User: What chemical problem does this site on the archaeal cold-shock protein CspA, from Nitrososphaerota, pose for a nanobody?

Target: MPNFCMILSLYAQLMVYTWCFLRNFNMETGTVKWFNQRKGFGFIEREGEAKDLFVHQTEVEGNIRDGDKVEFDIGESEKGPNATKVKRVE

Starting nanobody: QVQLQESGGGLVQAGGSLRLSCAASGNTSGILYMGWYRQAPGKERELVAGINSDGSIDYADSVKGRFTISRDNAKNTVYLQMNSLKPEDTAVYYCAVDVLLAGDERGYYIYWGQGTQVTVSS

The predicted pose of the binder on its target:
Amino acid sequence: MPNFCMILSLYAQLMVYTWCFLRNFNMETGTVKWFNQRKGFGFIEREGEAKDLFVHQTEVEGNIRDGDKVEFDIGESEKGPNATKVKRVE
Amino acid sequence: QVQLQESGGGLVQAGGSLRLSCAASGNTSGILYMGWYRQAPGKERELVAGINSDGSIDYADSVKGRFTISRDNAKNTVYLQMNSLKPEDTAVYYCAVDVLLAGDERGYYIYWGQGTQVTVSS
């Protein structure tokens, strides 16, 4: 018979896996409001959000331009929330 | 709030040099970019040179090799060394800073200096 500790550990792993999976399914999307290529930063607008999300060129995979659709994670910085792992959606 | 103190403009003969200074004070922790812009009569304001907070530097093509931008991070001061000046460089030069503020006033702001005239005579 499987021991109780082994079953509980598997359940705990499934709970963590499910939570991580659901969180990854909720990756954020938005539209590049503007991105200044020379200055190396810009903002992403999101439907239903009052405030635009800051993005720095070091967090961009590839290139982005004004009006591009992008996907990203939400990060935290000392200046507030920012976009991370930003990439264009085709 | 960010306050900018500009200095260093004036009249110079073609081929000469000038050095502009711009010191930022106030809430400077959120500065993203410090730069120099210029506006000649009848023209739109254009970026001349700028420094990102990550240290990367950009120049307008028309000034590459002649102008050098630098920053003193301890003083939040940006400098523009302008060499081999041409009459075409005649303009009002503006210092500006891009700032991302946190907290209750969170947002993106640009603060501008009043501008300093640079006149290059032929």

Advisor: The target's strands expose aromatic rings, F41, F43 and F54, beside loops carrying the positive charges of R38, K39 and K79. A binder has to cover that oily patch while accommodating the charges around it.

All structures and outcomes here come from computer prediction, with no experimental confirmation. Numbering is sequential along each chain, without an antibody scheme. Mutations are always in the nanobody, and each mutant is compared with the baseline, the best design so far.

User: What does A102P do in CDR3?

Advisor: Predicted binding is essentially unchanged, so the baseline stays. Proline rests against target K79 as alanine does, and binder D104 gains a backbone hydrogen bond to target K51, with no net benefit.

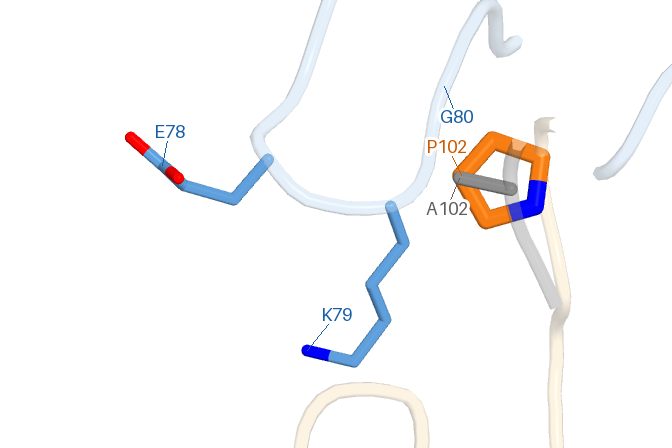
A102P near target E78, K79 and G80, with the old side chain gray, the new one orange and target residues blue. These views use one predicted model apiece and draw its polar contacts as dashes; the description keeps to bonds found in a majority of the models.

User: What about Y33P, S56G and L101S, one in each CDR?

Advisor: They bring a large predicted loss, and the mutant cannot be placed reliably. In the baseline, Y33 lies against target K39 and F41, S56 grazes target Q57, and L101 has no stable contact. Losing the tyrosine ring is a plausible cause, though not isolated here.

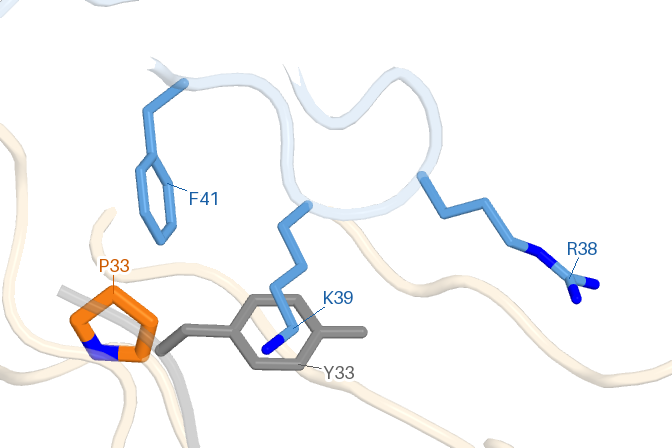
Y33P overlaid on the baseline pose, near target R38, K39 and F41.

User: And L32Q in CDR1, with D54S and D58Y in CDR2?

Advisor: Predicted affinity decreases sharply, leaving no trustworthy pose. L32 normally covers target F41 and F54, a greasy surface that probably suits glutamine poorly. But the mutant also removes D54, which meets target H56 and hydrogen-bonds to Q57, and D58's salt bridge to target R38, so blame cannot be assigned.

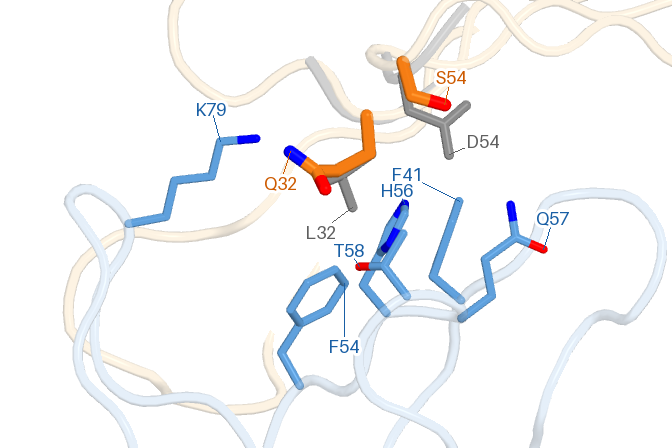
L32Q and D54S overlaid on the baseline pose, near target F41, F54, H56 and Q57.

User: How do Y33W, N52Q and Y108R fare together?

Advisor: This mutant is far inferior by the score, and its placement is uncertain. Y108 in CDR3 contacts target W34, F41 and F43, so arginine would bring charge into an aromatic cluster. The larger side chains at 33 and 52 could also crowd target K39.

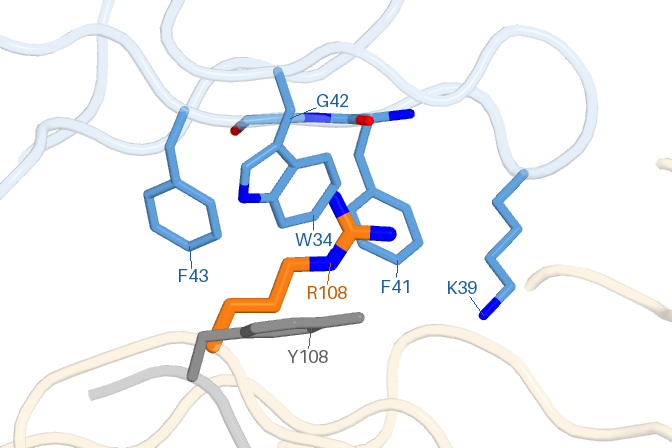
Y108R overlaid on the baseline pose, near target W34, F41 and F43.

User: What happens with G30W in CDR1 plus D58A?

Advisor: Predicted binding is much weaker, with no dependable pose. G30 only brushes target K79, and tryptophan may not fit there. Alanine at 58 gives up both the charge and most of the side chain that meet target R38. Either could be responsible.

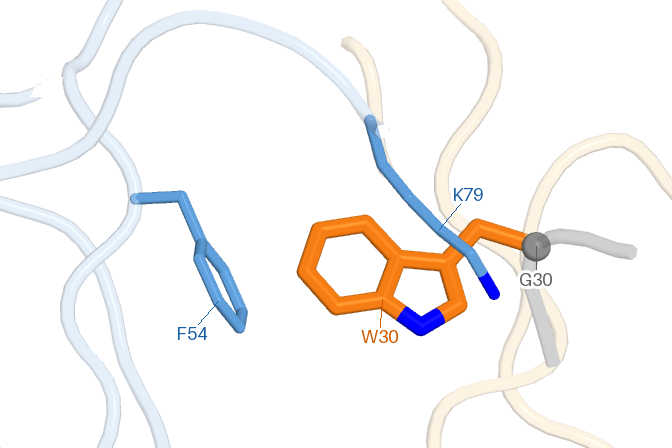
G30W near target F54 and K79.

User: What does N52Y do alone in CDR2?

Advisor: It causes a large predicted loss, and no convincing complex forms in the model. N52 hydrogen-bonds to target H56 and the backbone of K39. A bulky ring probably cannot reproduce what the short amide does in that space.

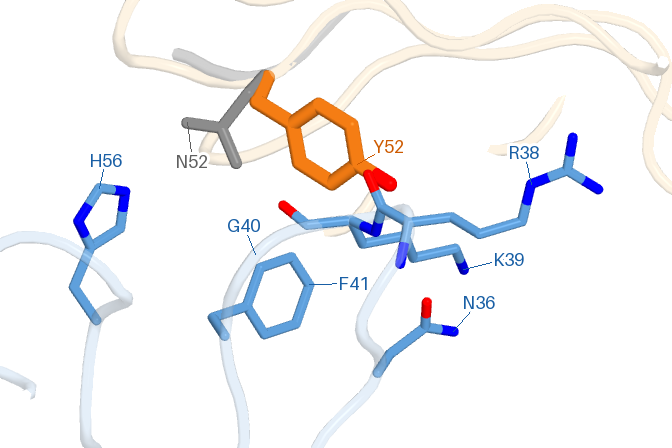
N52Y overlaid on the baseline pose, near target K39, G40 and H56.

User: And N52F with D98T in CDR3?

Advisor: Again predicted affinity falls steeply, and the pose is unreliable. Phenylalanine cannot make N52's side-chain hydrogen bonds. Threonine also removes the salt bridge to target K39 from D98, which lies against target F41 too, but its share of the loss is unknown.

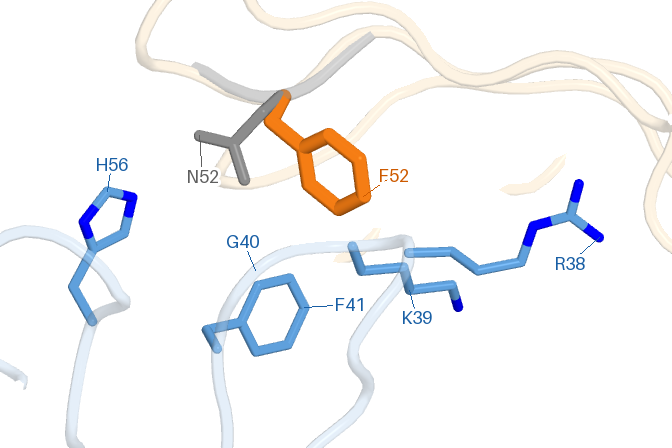
N52F overlaid on the baseline pose, near target K39, F41 and H56.

User: How about R106I in CDR3?

Advisor: It is about level by the score and is not kept. Arginine leans on target P81, whereas isoleucine meets target K51, and binder D54 loses its hydrogen bond to target Q57. The positive charge at 106 appears dispensable.

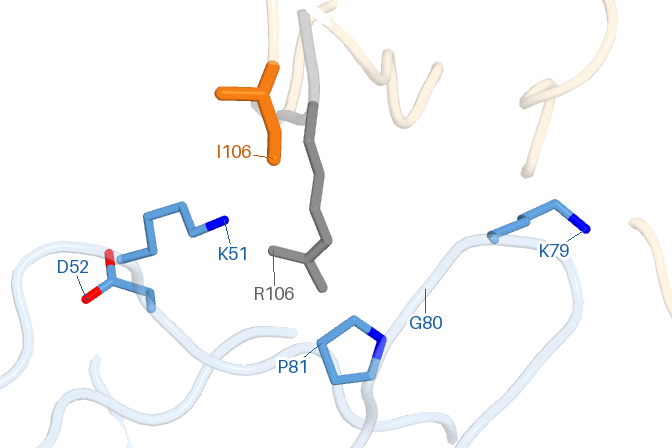
R106I near target K51, K79 and P81.

User: What comes of D54S, S56K and L100S?

Advisor: The result is a large predicted loss without a credible pose. L100 in CDR3 sits against target F43, F54 and K79, and serine is probably too small and polar to replace it. The CDR2 mutations, both beside target Q57, may contribute.

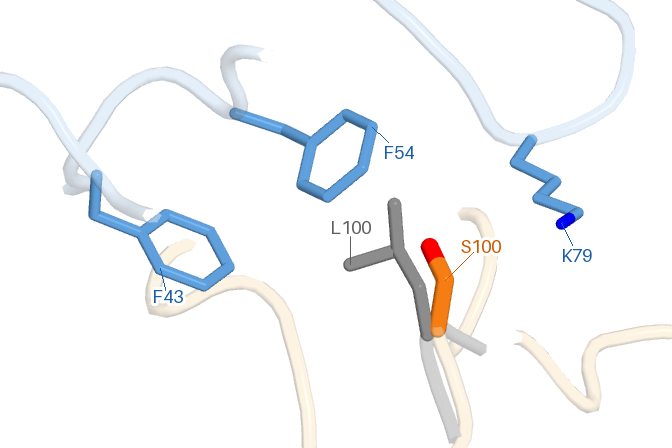
L100S overlaid on the baseline pose, near target F43, F54 and K79.

User: What about Y33P by itself?

Advisor: Predicted binding is far weaker, and the nanobody finds no reliable position. This mutation alone could therefore account for the earlier triple mutant's loss. Proline removes the ring against target K39 and F41 and may also distort the CDR1 backbone.

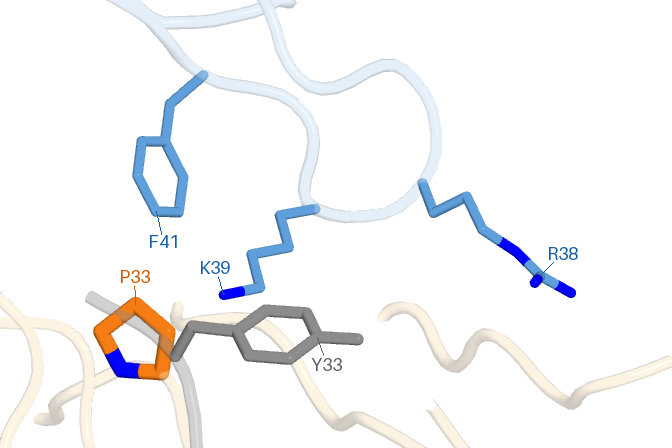
Y33P overlaid on the baseline pose, near target R38, K39 and F41.

User: And I31L in CDR1 with D58F?

Advisor: The pair gives a predicted gain and becomes the baseline. Position 31 skims target K79 before and after. F58 lies against target R38, although the salt bridge and binder Y59's backbone hydrogen bond to R38 are gone. An aromatic face can pair well with arginine's flat, charged end, making D58F the likelier contributor, though the mutations are not separated.

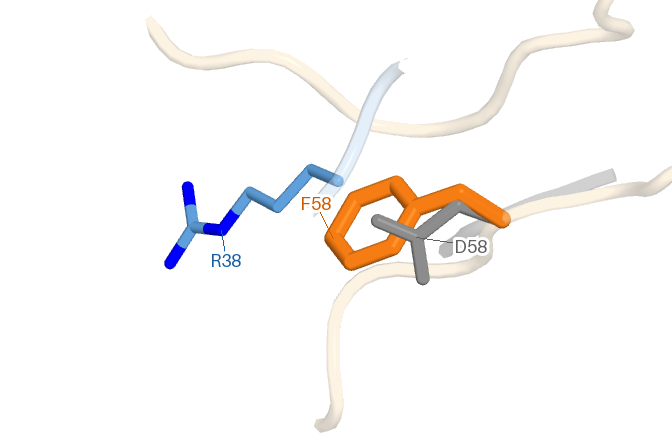
D58F beside target R38.

User: What do L31P, Y33F and L100F do?

Advisor: Predicted affinity holds about steady, and none is carried forward. P31 slips away from target K79, F33 keeps K39 but not F41, and F100 covers target F43, F54 and K79 as leucine does. Binder R106 stops leaning on target P81. Unless effects cancel, the hydroxyl at 33 is optional and 100 accepts a ring.

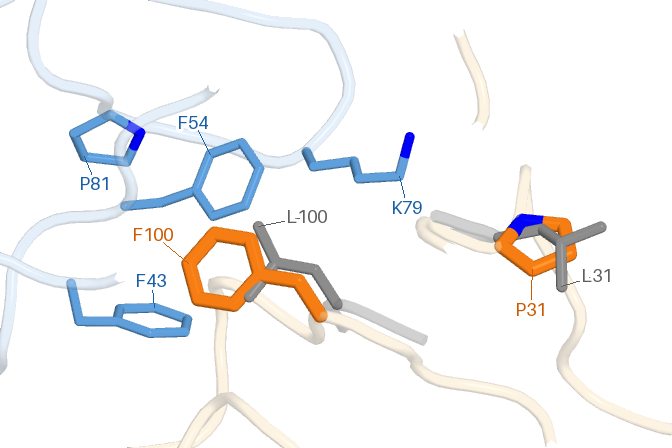
L100F and L31P near target F43, F54, K79 and P81.

User: How about S56G, R106Q and Y108V?

Advisor: Predicted binding is stronger, and all three enter the baseline. V108 gives up target W34 but keeps F41 and F43 and reaches F54. Q106 retains arginine's hydrogen bonds to the backbone of target K79 and P81, while G56 loses serine's bond to target Q57.

Elsewhere, binder S29 and S53 gain hydrogen bonds to target K79 and H56, respectively. Binder Y33 leaves target F41, N52 loses its bond to the K39 backbone, and D54 comes off H56. The smaller valine may let the nanobody settle differently, but no single mutation can take the credit.

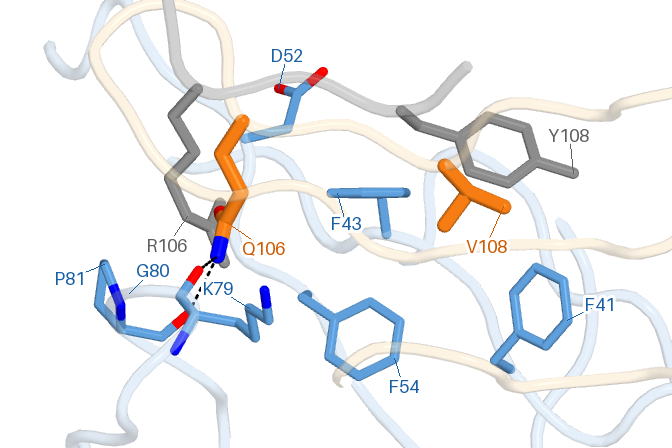
R106Q and Y108V near target F41, F43, F54, K79 and P81.

User: And G30I, Y33D and G107K?

Advisor: The mutant is far inferior by the score and lacks a dependable pose. Aspartate strips away the ring against target K39, while the glycines, lightly touching target K79 and F43 respectively, gain bulk. Any of these could upset the fit.

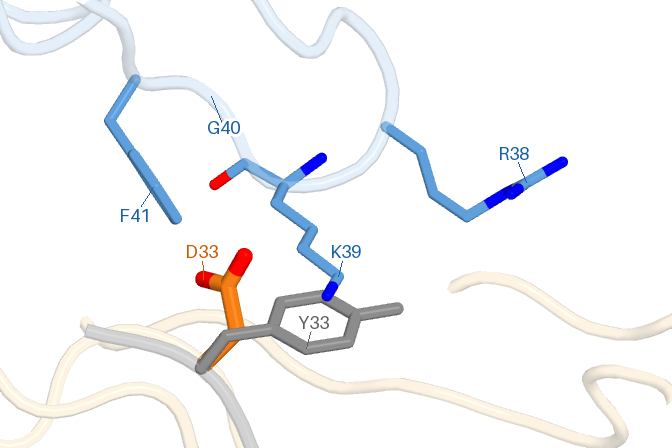
Y33D overlaid on the baseline pose, near target R38, K39 and F41.

User: What does A102P do on this baseline?

Advisor: Now it produces a large predicted loss, with no reliable placement. A102 still rests on target K79, so the contacts do not explain the difference. Perhaps the altered CDR3 no longer tolerates proline's rigid backbone.

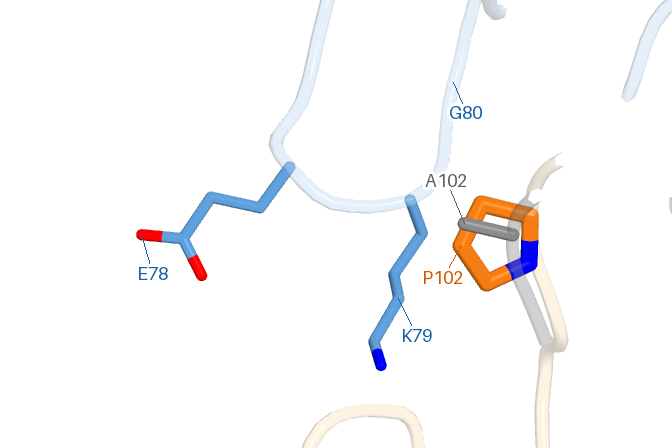
A102P overlaid on the baseline pose, near target E78, K79 and G80.

User: What about D54V?

Advisor: Predicted affinity increases, and the mutation is kept. Aspartate's hydrogen bond to target Q57 gives way to glancing contacts with H56, Q57 and T58, and binder N27 gains a hydrogen bond to target K79. Valine may avoid the cost of partly burying a charge, but its own contacts explain little.

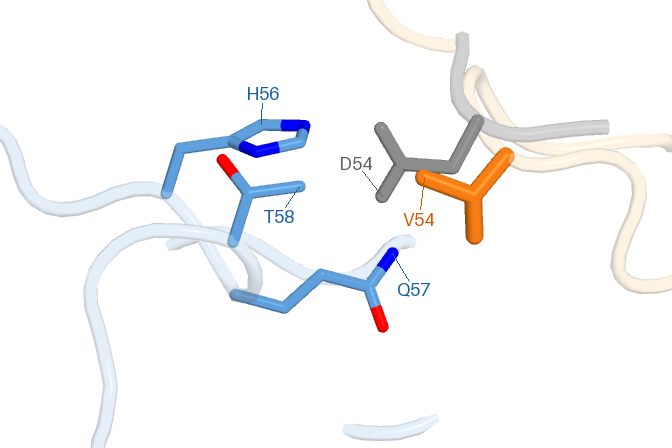
D54V near target H56, Q57 and T58.

User: And V54F, L100Q and A102M?

Advisor: Predicted binding is much weaker. At position 54, phenylalanine presses on target H56 and T58. Q100 keeps leucine's neighbors, target F54 and K79, and M102 adds target E78 to K79. However, binder N27 loses its hydrogen bond to K79, and binder Y33 and N52 lose their hold on target R38. The added bulk or the polar amide at 100 may be at fault.

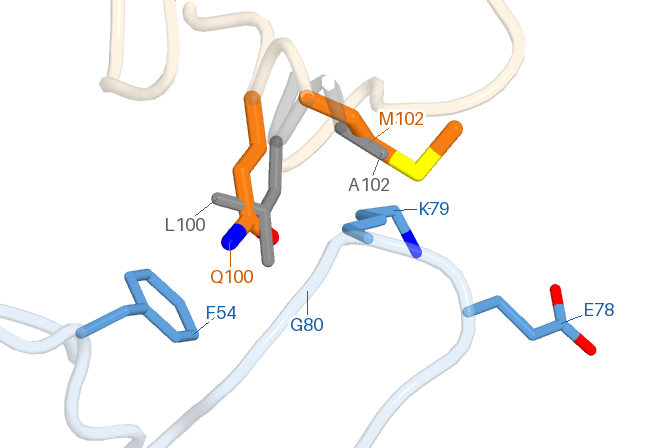
A102M and L100Q near target F54, E78, K79 and G80.

User: What does L100V do alone?

Advisor: It brings a large predicted loss. Valine touches the same target residues, F54 and K79, so the contacts give no clear reason. Since phenylalanine appears tolerated on an earlier baseline, valine may simply be too short to fill the space.

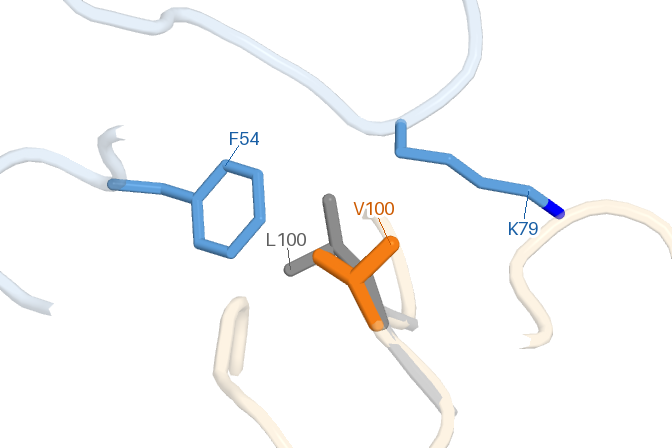
L100V near target F54 and K79.

User: And F58L?

Advisor: Predicted affinity decreases, so F58 stays. Leucine still meets target R38, but binder Y33 and framework L47 lose contact with it. This suggests that the ring holds the arginine among its neighbors better than an aliphatic side chain does.

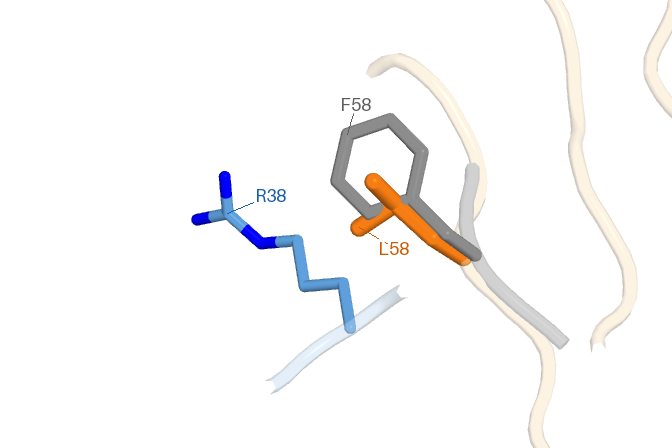
F58L beside target R38.

User: Which design comes out best, and what does this target want?

Advisor: The best carries I31L, D54V, S56G, D58F, R106Q and Y108V. Its modelled interface is confident, and its predicted binding is far stronger than the starting nanobody's.

Final nanobody: QVQLQESGGGLVQAGGSLRLSCAASGNTSGLLYMGWYRQAPGKERELVAGINSVGGIFYADSVKGRFTISRDNAKNTVYLQMNSLKPEDTAVYYCAVDVLLAGDEQGVYIYWGQGTQVTVSS

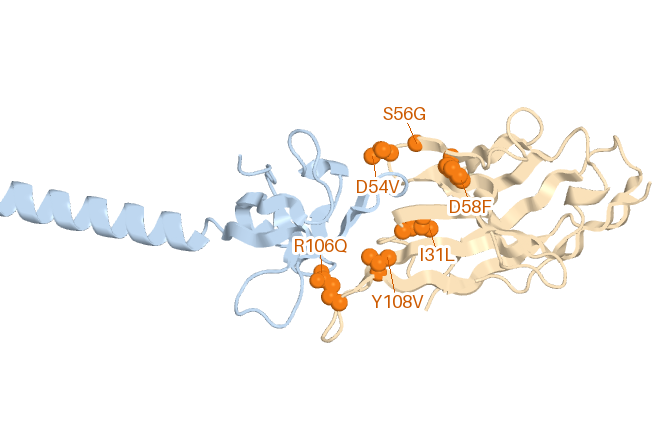
The final complex, with the target pale blue, the binder pale orange and side chains that differ from the start as orange spheres.

The predictions favor hydrophobic cover for target F41, F43 and F54, supplied by binder L32, L100 and V108, with more reach than valine at 100. Around target R38 and K39, they favor rings at binder 33 and 58 and a small amide at 52. D98 keeps its salt bridge to K39, though its value is never isolated. At the rim, uncharged N27, S29, S53 and Q106 provide hydrogen bonds, and valine outdoes aspartate at 54.

The same predictions argue against proline at 33, a ring at 52, valine at 100 and leucine at 58. Polar replacements at 32, 100 or 108 and bulk at 30 or 107 look risky, but appear only in combinations. Proline at 102 is also best avoided, since a mutation that is neutral on one baseline can be costly on another.